Walking a nanobody across the surface of RsfS

The target is RsfS, the ribosomal silencing factor, here from Clostridia; the chain shown may be one domain of the protein. RsfS binds the large ribosomal subunit and hinders its joining with the small one.

Target sequence: MESRELVEKIVSILEEKKAKDLNIIDIREISILADYFVICSGTSTTHIKTLADEVEEKMLEAGIELLHKEGYNSARWILLDYGEVVVHIFHEEDRQFYNLERLWADGVMKHRQ

The site on the target mixes greasy and polar surface. Strand residues F37, L79 and W77 and helix residues L100, L103 and W104 offer hydrophobic and aromatic surface. Around them lie polar or charged residues, including E70, D81, R76 and D94, and loops near I30 and M109 whose backbone can form hydrogen bonds.

The binder is a nanobody, a single antibody domain that grips mainly through three loops, CDR1 to CDR3. Residues are numbered sequentially along each chain.

Starting nanobody: EVQLVESGGGLVQAGGSLRLSCAASGSISSAMVMGWYRQAPGKQRVVVASIFANNLLLYSNSVKGRFTISRDNAKNTVYLQMNSLKPEDTAVYYCWLQKGPGDEYWGQGTQVTVSS

Predicted complex (target, then binder):
């Protein structure tokens, strides 16, 4: 499956489960292995875990296995690794402090102290 | 709280190599992302390389192919191997990691000077 098709499938699942502030970042210029980040927020630890569970379940039903999962237990920042596409699910109250999409958004990250 | 201490900086001729180390006072296995920033004289601090919890590596275009980030969780240490160094790489290099909300930590920096 092409990385663009992976993104579209993951985005559809996340939208169905009411993920907030969904964003797609092309990281191909700065990454050796991955093509895209898919970033979104959930409203609670339960919602964030539901988003992660639904992505994993629906992707598995499509024959696509998760390579790595991190941060699931605390559910403040969950990372789901699908190889060319890496999904990041943040708690909405904390999204702005992680600055993930700003870290690499313009190829030169400007850090504010 | 995590404290980060960089080492391995110094003066090197263009074309040379240096290996930076960043020792953490606590476990780095819980970090979601860690990395290296640099600040050249009169410029903004910019990202050089990062490593995620899943071992995904990101590099700025200016260092891709020349620099390698790695980590050793058992030693709580992050490394930056810098090869084919150029005068433009002259900067203070800072180690950085992020574990969670408001949970961002910085080292005090180590000077790298690349002479022509």
């Amino acid at each position: 499956m092409e990385s663009r098709e992976l993104v579209e499938k993951i985005v559809s699942i996340l939208e169905e489960k009411k993920a907030k502030d969904l964003n797609i970042i092309d990281i191909r210029e700065i990454s050796i292995l991955a093509d895209y980040f898919v970033i979104c927020s959930g409203t609670s630890t339960t919602h964030i875990k539901t988003l992660a569970d639904e992505v994993e379940e629906k992707m598995l039903e499509a024959g696509i296995e998760l390579l790595h999962k991190e941060g699931y237990n605390s559910a403040r920042w969950i990372l789901l690794d699908y190889g060319e596409v890496v999904v990041h699910i943040f708690h909405e109250e904390d999204r702005q402090f992680y600055n993930l999409e700003r870290l690499w958004a313009d190829g030169v990250m400007k850090h504010r102290q | 709280e995590v404290q980060l201490v960089e080492s391995g900086g110094g003066l090197v001729q263009a074309g040379g190599s240096l290996r930076l180390s960043c020792a953490a006072s606590g476990s780095i296995s819980s970090a979601m992302v860690m990395g290296w920033y640099r600040q050249a004289p009169g410029k903004q601090r910019v990202v050089v390389a990062s490593i995620f919890a899943n071992n995904l590596l990101l590099y700025s275009n200016s260092v891709k192919g020349r620099f390698t980030i790695s980590r050793d969780n058992a030693k709580n240490t992050v490394y930056l191997q810098m090869n084919s160094l150029k005068p433009e790489d002259t900067a203070v290099y800072y180690c950085w990691l992020q574990k969670g909300p408001g949970d961002e930590y910085w080292g005090q920096g180590t000077q790298v000077t690349v002479s022509s």

Every structure and ranking below was computed, not measured in a laboratory. Each variant was compared with the parent, the best design so far, and replaced it only if predicted to bind better.

The first variant combined M32R in CDR1 with G102R in CDR3. In the parent, M32 lay against the target's E70 and W77, while G102 made only slight contact with F97. The variant was predicted to bind worse, so the parent stayed. R32 kept W77 but lost E70, and R102 gained a firmer contact with F97. Nearby, binder residue N54 lost its packing against D81, and Q98 its contact with W77. These losses may have outweighed the gain, though the two swaps cannot be separated.

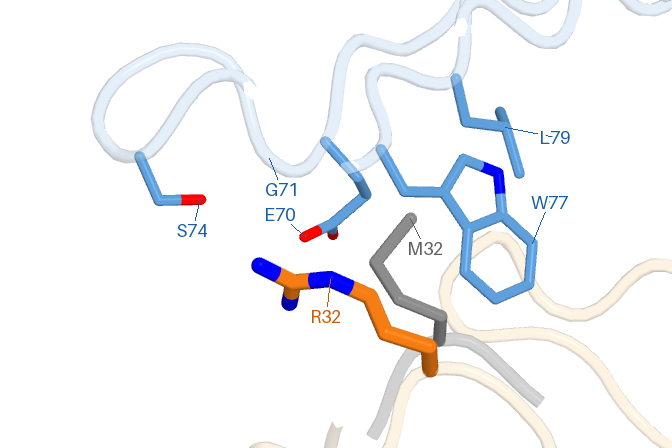
M32R, with the old side chain in gray, the new one in orange and target residues including E70 and W77 in blue. Dashes in these pictures mark polar contacts in a single prediction; the description keeps to bonds found in a majority of the models.

Next came L58D in CDR2 with W96F in CDR3. L58 sat among the target's I30, S31, F37 and W104; W96 only grazed L103. The pair was predicted to impair binding severely, and the parent was kept. The variant had no reliable modelled pose, so there were no new contacts to read. A likely reason is that a charged aspartate suits such greasy surroundings poorly.

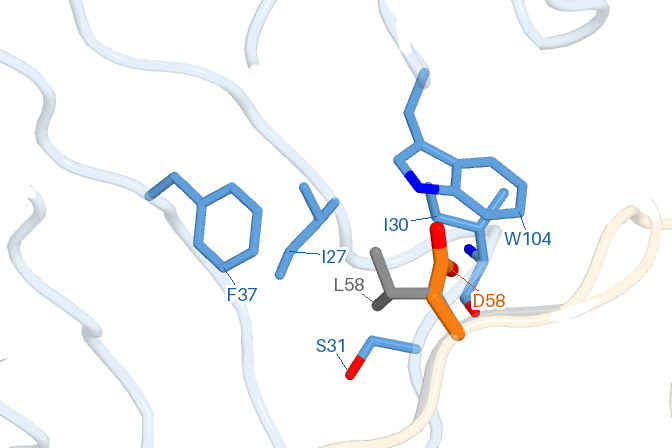
L58D laid onto the earlier design's pose, near I30, F37 and W104 of the target.

The same pocket was revisited with F52Y and L58I, both in CDR2. F52 touched F37, H88 and L100 on the target, and L58 had the neighbors just described. This variant scored far below the parent, which remained in place. Again the pose was too uncertain to interpret. Both swaps were modest, and the contacts do not explain so large a predicted drop.

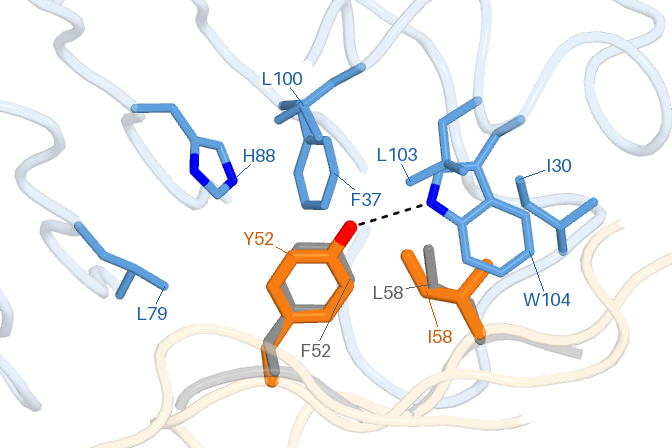
F52Y and L58I beside target residues F37, H88, L100 and W104.

A53M in CDR2 was then paired with Q98F in CDR3. A53 is a small residue against the target's E70. Q98 lay on W77 and Y98, and its side chain hydrogen-bonded to the backbone of F97. Predicted binding fell sharply, leaving the parent unchanged, and no dependable pose emerged. Phenylalanine cannot replace glutamine's side-chain hydrogen bond, which may have contributed.

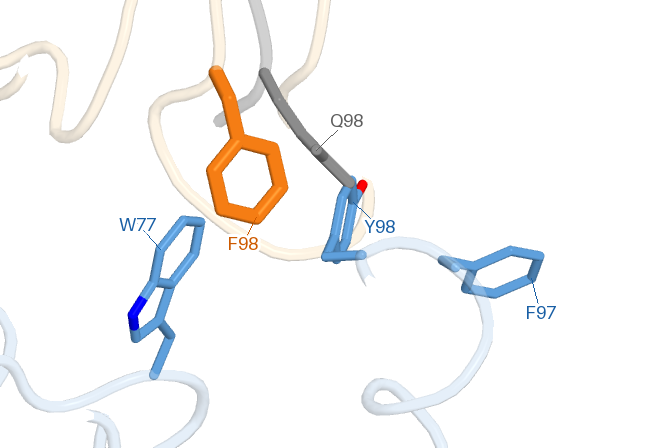
Q98F beside target residues W77, F97 and Y98.

The following variant joined N54D in CDR2 to W96N in CDR3. N54 touched H68, L79 and D81 and hydrogen-bonded to D81; W96 still had only its slight contact with L103. The pair was predicted to improve binding, and both swaps were carried into a new parent. D54 kept the three neighbors but placed a negative charge near negative D81, while N96 had no steady contact. Elsewhere, V33 reached Y98, and K64 packed against I30 and gained a side-chain hydrogen bond to the backbone of R28. Those new contacts may have helped; the like charges at D54 and D81 offer no obvious benefit.

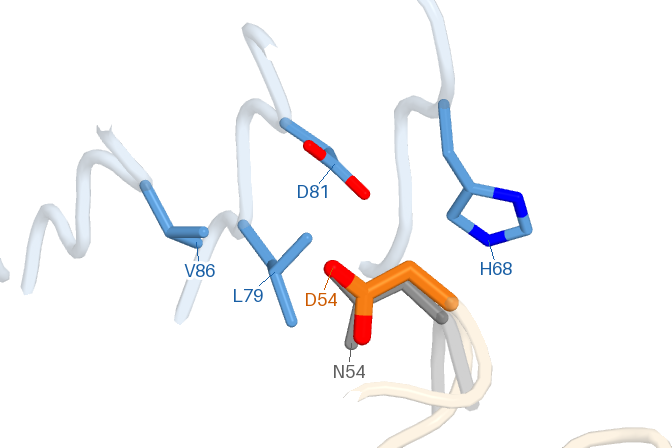
N54D beside target residues H68, L79 and D81.

S30D in CDR1 and L56P in CDR2 were tried on this parent. S30 had no steady contact with the target, whereas L56 rested on A34 and F37. The variant was predicted to bind far worse, so neither swap was kept, and its pose could not be trusted. Proline is smaller than leucine and restricts the backbone, a plausible source of trouble.

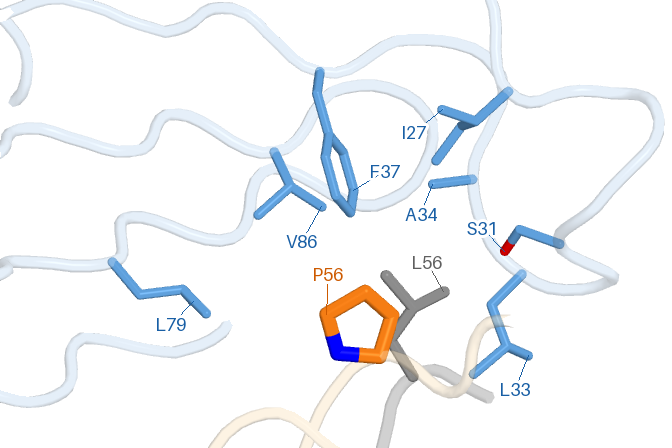
L56P beside target residues A34 and F37.

Another pair put S30K together with D54Y. S30 was still without a steady partner, and D54 touched H68, L79 and D81. Binding was predicted to diminish greatly, and the parent held. K30 found no partner either. Y54 kept H68 but lost L79 and D81, and V33 lost Y98. Tyrosine's bulk probably fits this spot poorly.

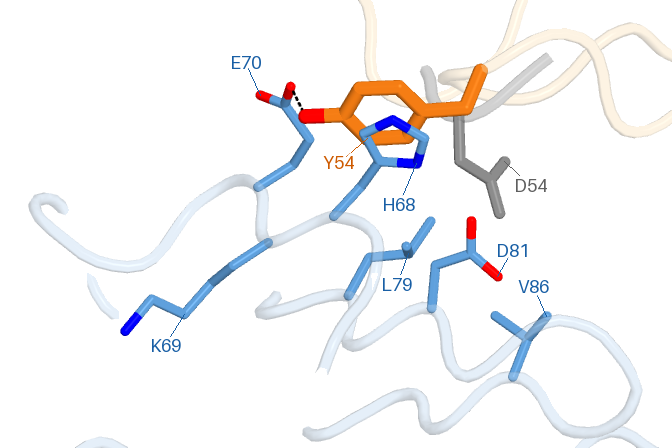
D54Y beside target residues H68, L79 and D81.

F52D was next combined with P101V in CDR3. F52 now touched F37, L79, H88 and L100; P101 lay against R76, W77, D94 and F97. The variant ranked far worse than the parent, which was retained. With no reliable pose, the new contacts are unknown. Swapping an aromatic ring for a charged group beside F37, L79 and L100 is a likely part of the problem.

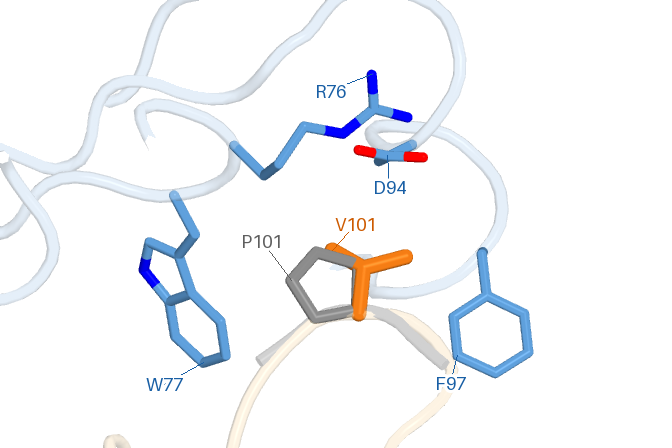
P101V beside target residues R76, W77, D94 and F97.

D54N and Q98G followed. D54 had its usual three neighbors, including like-charged D81, and Q98 touched W77, F97 and Y98. Together they were predicted to bind worse, and the parent went forward unchanged. N54 kept all three neighbors and hydrogen-bonded to D81, but G98 had no steady contact. Since glycine has no side chain to offer those aromatic residues, its loss may have outweighed any benefit at 54.

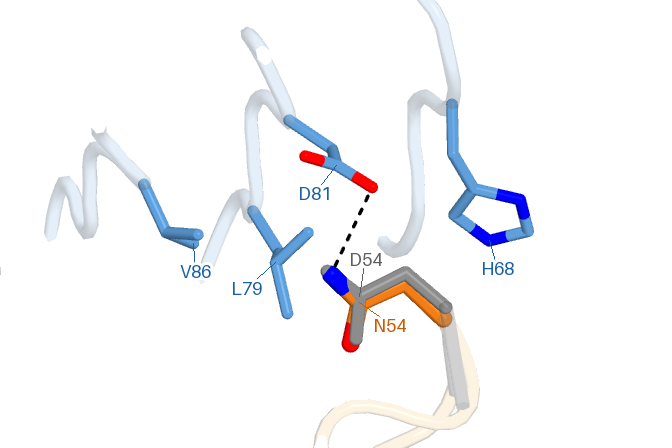
D54N beside target residues H68, L79 and D81.

Two CDR2 swaps, D54Q and L57Q, came next. D54 touched H68, L79 and D81, while L57 made only light contact with I30, S31 and I32. The variant scored far below the parent, and both swaps were dropped. Q54 gave up all three neighbors for a faint contact with E70, although Q57 gained a backbone-to-backbone hydrogen bond with I32. Glutamine's extra length may have prevented it from fitting where D54 had.

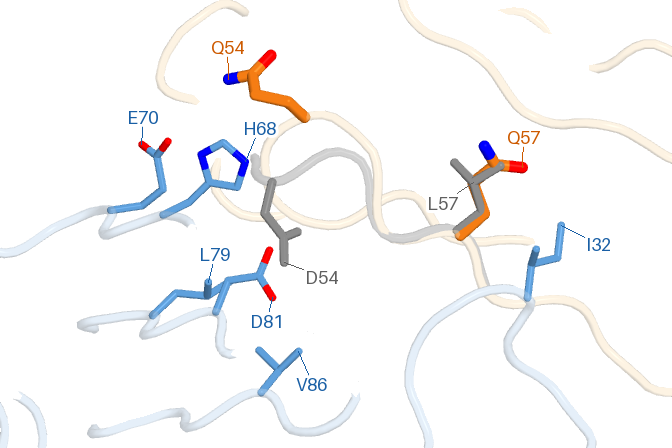
D54Q and L57Q, with target residues including I32, H68, L79 and D81.

S30A was then tested with F52Y. S30 had no steady contact, and F52 covered F37, L79, H88 and L100. This pair ranked worse than the parent, which survived. A30 touched E70 only lightly; Y52 kept F37, L79 and H88 but lost L100. The added polar hydroxyl may be a poor match for this largely greasy patch.

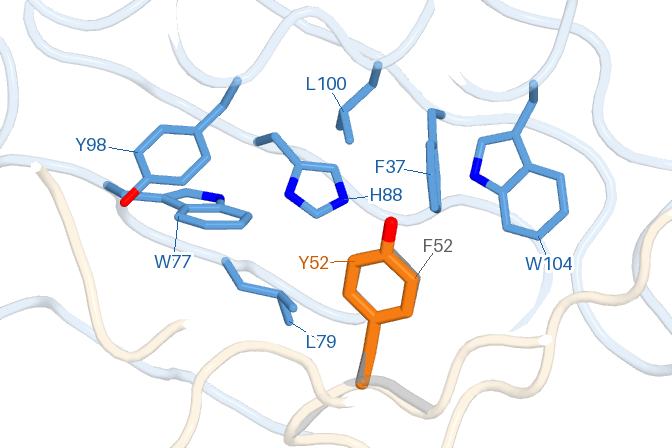
F52Y beside target residues F37, L79, H88 and L100.

The next variant carried Q98R and G102T, both in CDR3. Q98 touched W77, F97 and Y98, and G102 only brushed F97. It was predicted to bind better than the parent and took its place with both swaps. R98 stayed against W77 and Y98, and T102 made fuller contact with F97. P101 also reached F90, and R45 formed a backbone-to-backbone hydrogen bond with M109. Side chains larger than those they replaced may have helped cover the aromatic surface, but neither swap can be credited alone.

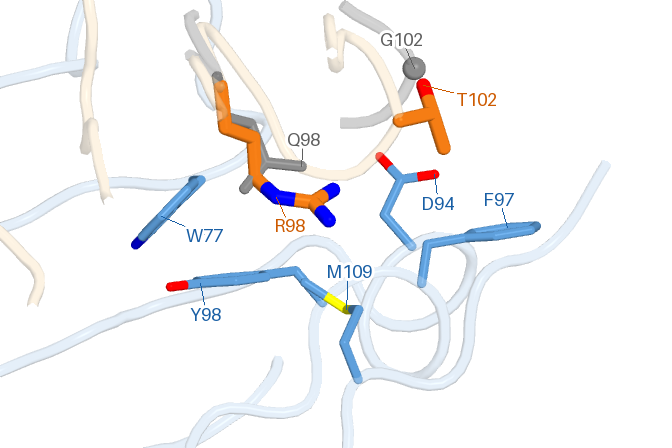
Q98R and G102T beside target residues W77, F97 and Y98.

A53N and R98M were applied to the new parent. A53 sat against E70, and R98 against W77 and Y98. A large drop in binding was predicted, so the parent stood. No trustworthy pose was available. Methionine is long but lacks arginine's charge, which may matter here; A53N could also have contributed.

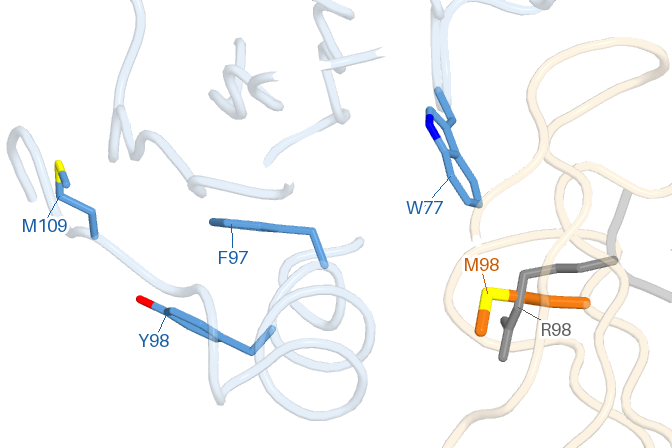
R98M beside target residues W77, F97 and Y98.

L57R and R98K formed another pair. L57 had light contact with I30, S31 and I32, and R98 touched W77 and Y98. The variant was predicted to impair binding, and the parent was not replaced. R57 still touched I30 and S31 only lightly, while K98 kept Y98 but lost W77. The framework also lost contacts with V108 and M109. Lysine keeps the positive charge, so charge alone may not be enough at 98.

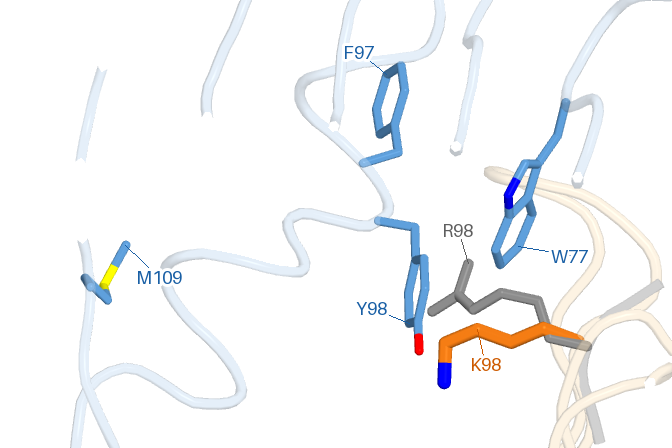
R98K beside target residues W77 and Y98.

Y59S in CDR2 accompanied R98D. Y59 packed against I32 and shared a backbone-to-backbone hydrogen bond with I30; R98 kept its two aromatic neighbors. Predicted binding was far worse, and the parent persisted. S59 preserved the backbone bond but lost I32, and D98 had only faint contact with W77. Framework contacts with V108 and M109 disappeared again. Aspartate is shorter than arginine and opposite in charge, a likely handicap.

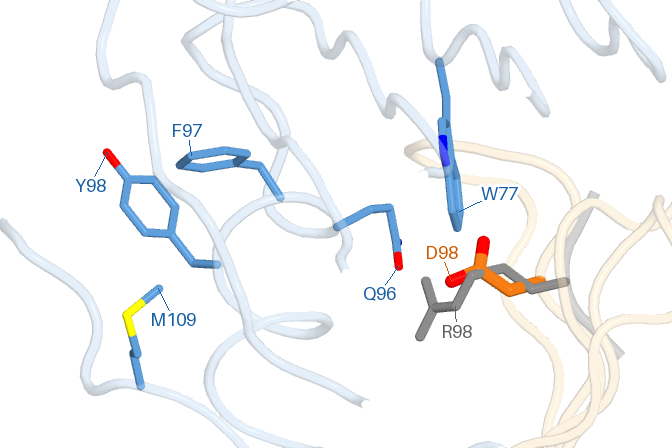
R98D beside target residues W77 and Y98.

D54Y returned with a different partner, E104W in CDR3. D54 still touched H68, L79 and D81, and E104 made slight contact with M109. The variant ranked far worse, so the parent was kept. Its pose was not reliable enough to show new contacts. Tyrosine's size is again a reasonable suspect, though E104W may share the blame.

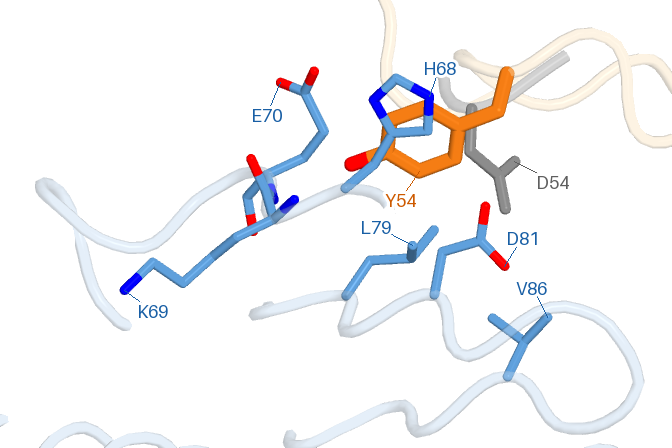
D54Y beside target residues H68, L79 and D81.

D54Q also came back, now with L58A. D54 had the same neighbors, and L58 was still surrounded by I30, S31, F37 and W104. This combination was predicted to diminish binding greatly and was not adopted. Without a dependable pose, the cause remains open, but alanine is probably too small to fill leucine's place.

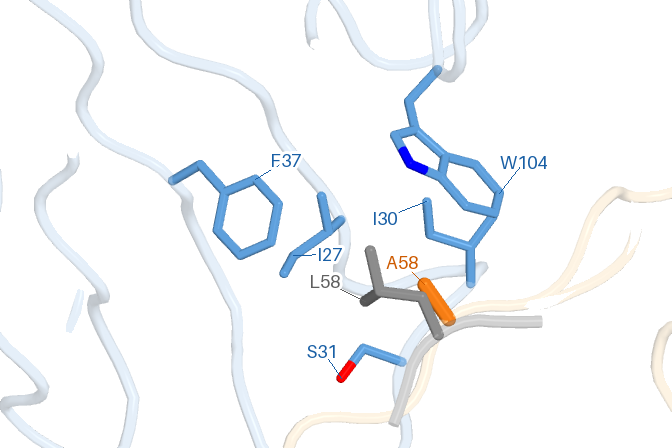
L58A beside target residues I30, S31, F37 and W104.

D54N was then joined to G100D in CDR3. D54 sat near like-charged D81, and G100 only grazed W77. The pair scored above the parent, and both swaps were carried forward. N54 kept H68, L79 and D81 and hydrogen-bonded to D81; D100 made only light contact with R76 and W77. F52 also gained W77, while P101 lost R76. Removing the like charge near D81 may have helped, but the share due to G100D is unknown.

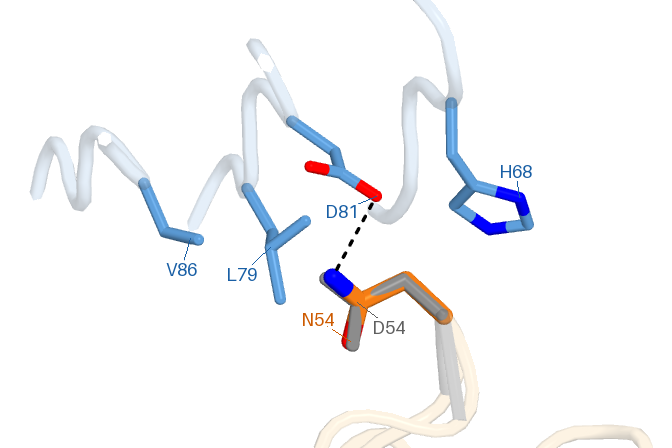
D54N beside target residues H68, L79 and D81.

F52L and T102Q were placed on that design. F52 now spanned F37, W77, L79, H88 and L100, while T102 packed against F97 and hydrogen-bonded to R76. The variant was predicted to bind far worse, and the parent remained. L52 kept only F37 and L79, and Q102 had just a weak contact with R76. Leucine is smaller than phenylalanine and lacks its aromatic ring, which may explain part of the loss.

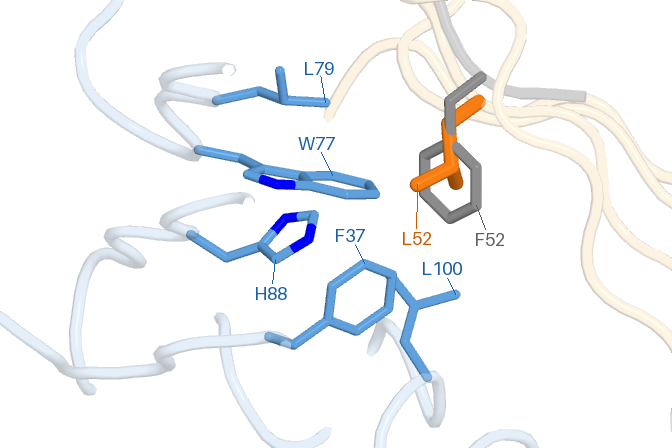
F52L beside target residues F37, W77, L79, H88 and L100.

The best design overall was therefore the one made by D54N and G100D. It ranked far above the starting nanobody in predicted binding, and its modelled interface was confident. It differs from the start by W96N, Q98R, G100D and G102T; position 54 had returned to its original asparagine.

Final nanobody: EVQLVESGGGLVQAGGSLRLSCAASGSISSAMVMGWYRQAPGKQRVVVASIFANNLLLYSNSVKGRFTISRDNAKNTVYLQMNSLKPEDTAVYYCNLRKDPTDEYWGQGTQVTVSS

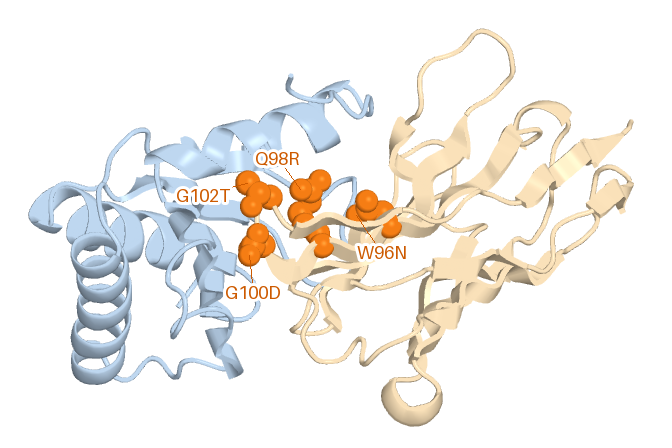
The whole final complex, with the target in pale blue, the binder in pale orange and the side chains that differ from the start as orange spheres.

What does this target want from a binder? The predictions favor a greasy CDR2 core. At 52, phenylalanine covers F37, L79, H88 and L100, and tyrosine, leucine and aspartate all appeared in losing pairs. At 58, leucine fills the space among I30, F37 and W104; aspartate, isoleucine and alanine all came with large predicted losses. Leucine at 56 also meets F37, and proline there is best avoided.

Position 54 favors a compact polar residue beside H68, L79 and D81. Asparagine adds a hydrogen bond to D81. Aspartate was tolerated, but tyrosine and glutamine fared badly with each partner tried.

In CDR3, the predictions favor arginine at 98, against W77 and Y98. Glycine, phenylalanine, methionine, lysine and aspartate all appeared in variants that ranked worse. Threonine at 102 adds contact with F97 and R76, while proline at 101 meets W77, F90 and D94. Small A53 fits beside E70, and both larger replacements came with large losses. At the edges, K64's side chain hydrogen-bonds to the backbone of the loop near E29, and the backbones of Y59, V47 and R45 pair with I30, G107 and M109.

Because the swaps came in pairs, these lessons remain tentative. The safest reading is to keep the greasy core intact, keep 54 compact and polar, and avoid negative charge at 52, 58 and 98.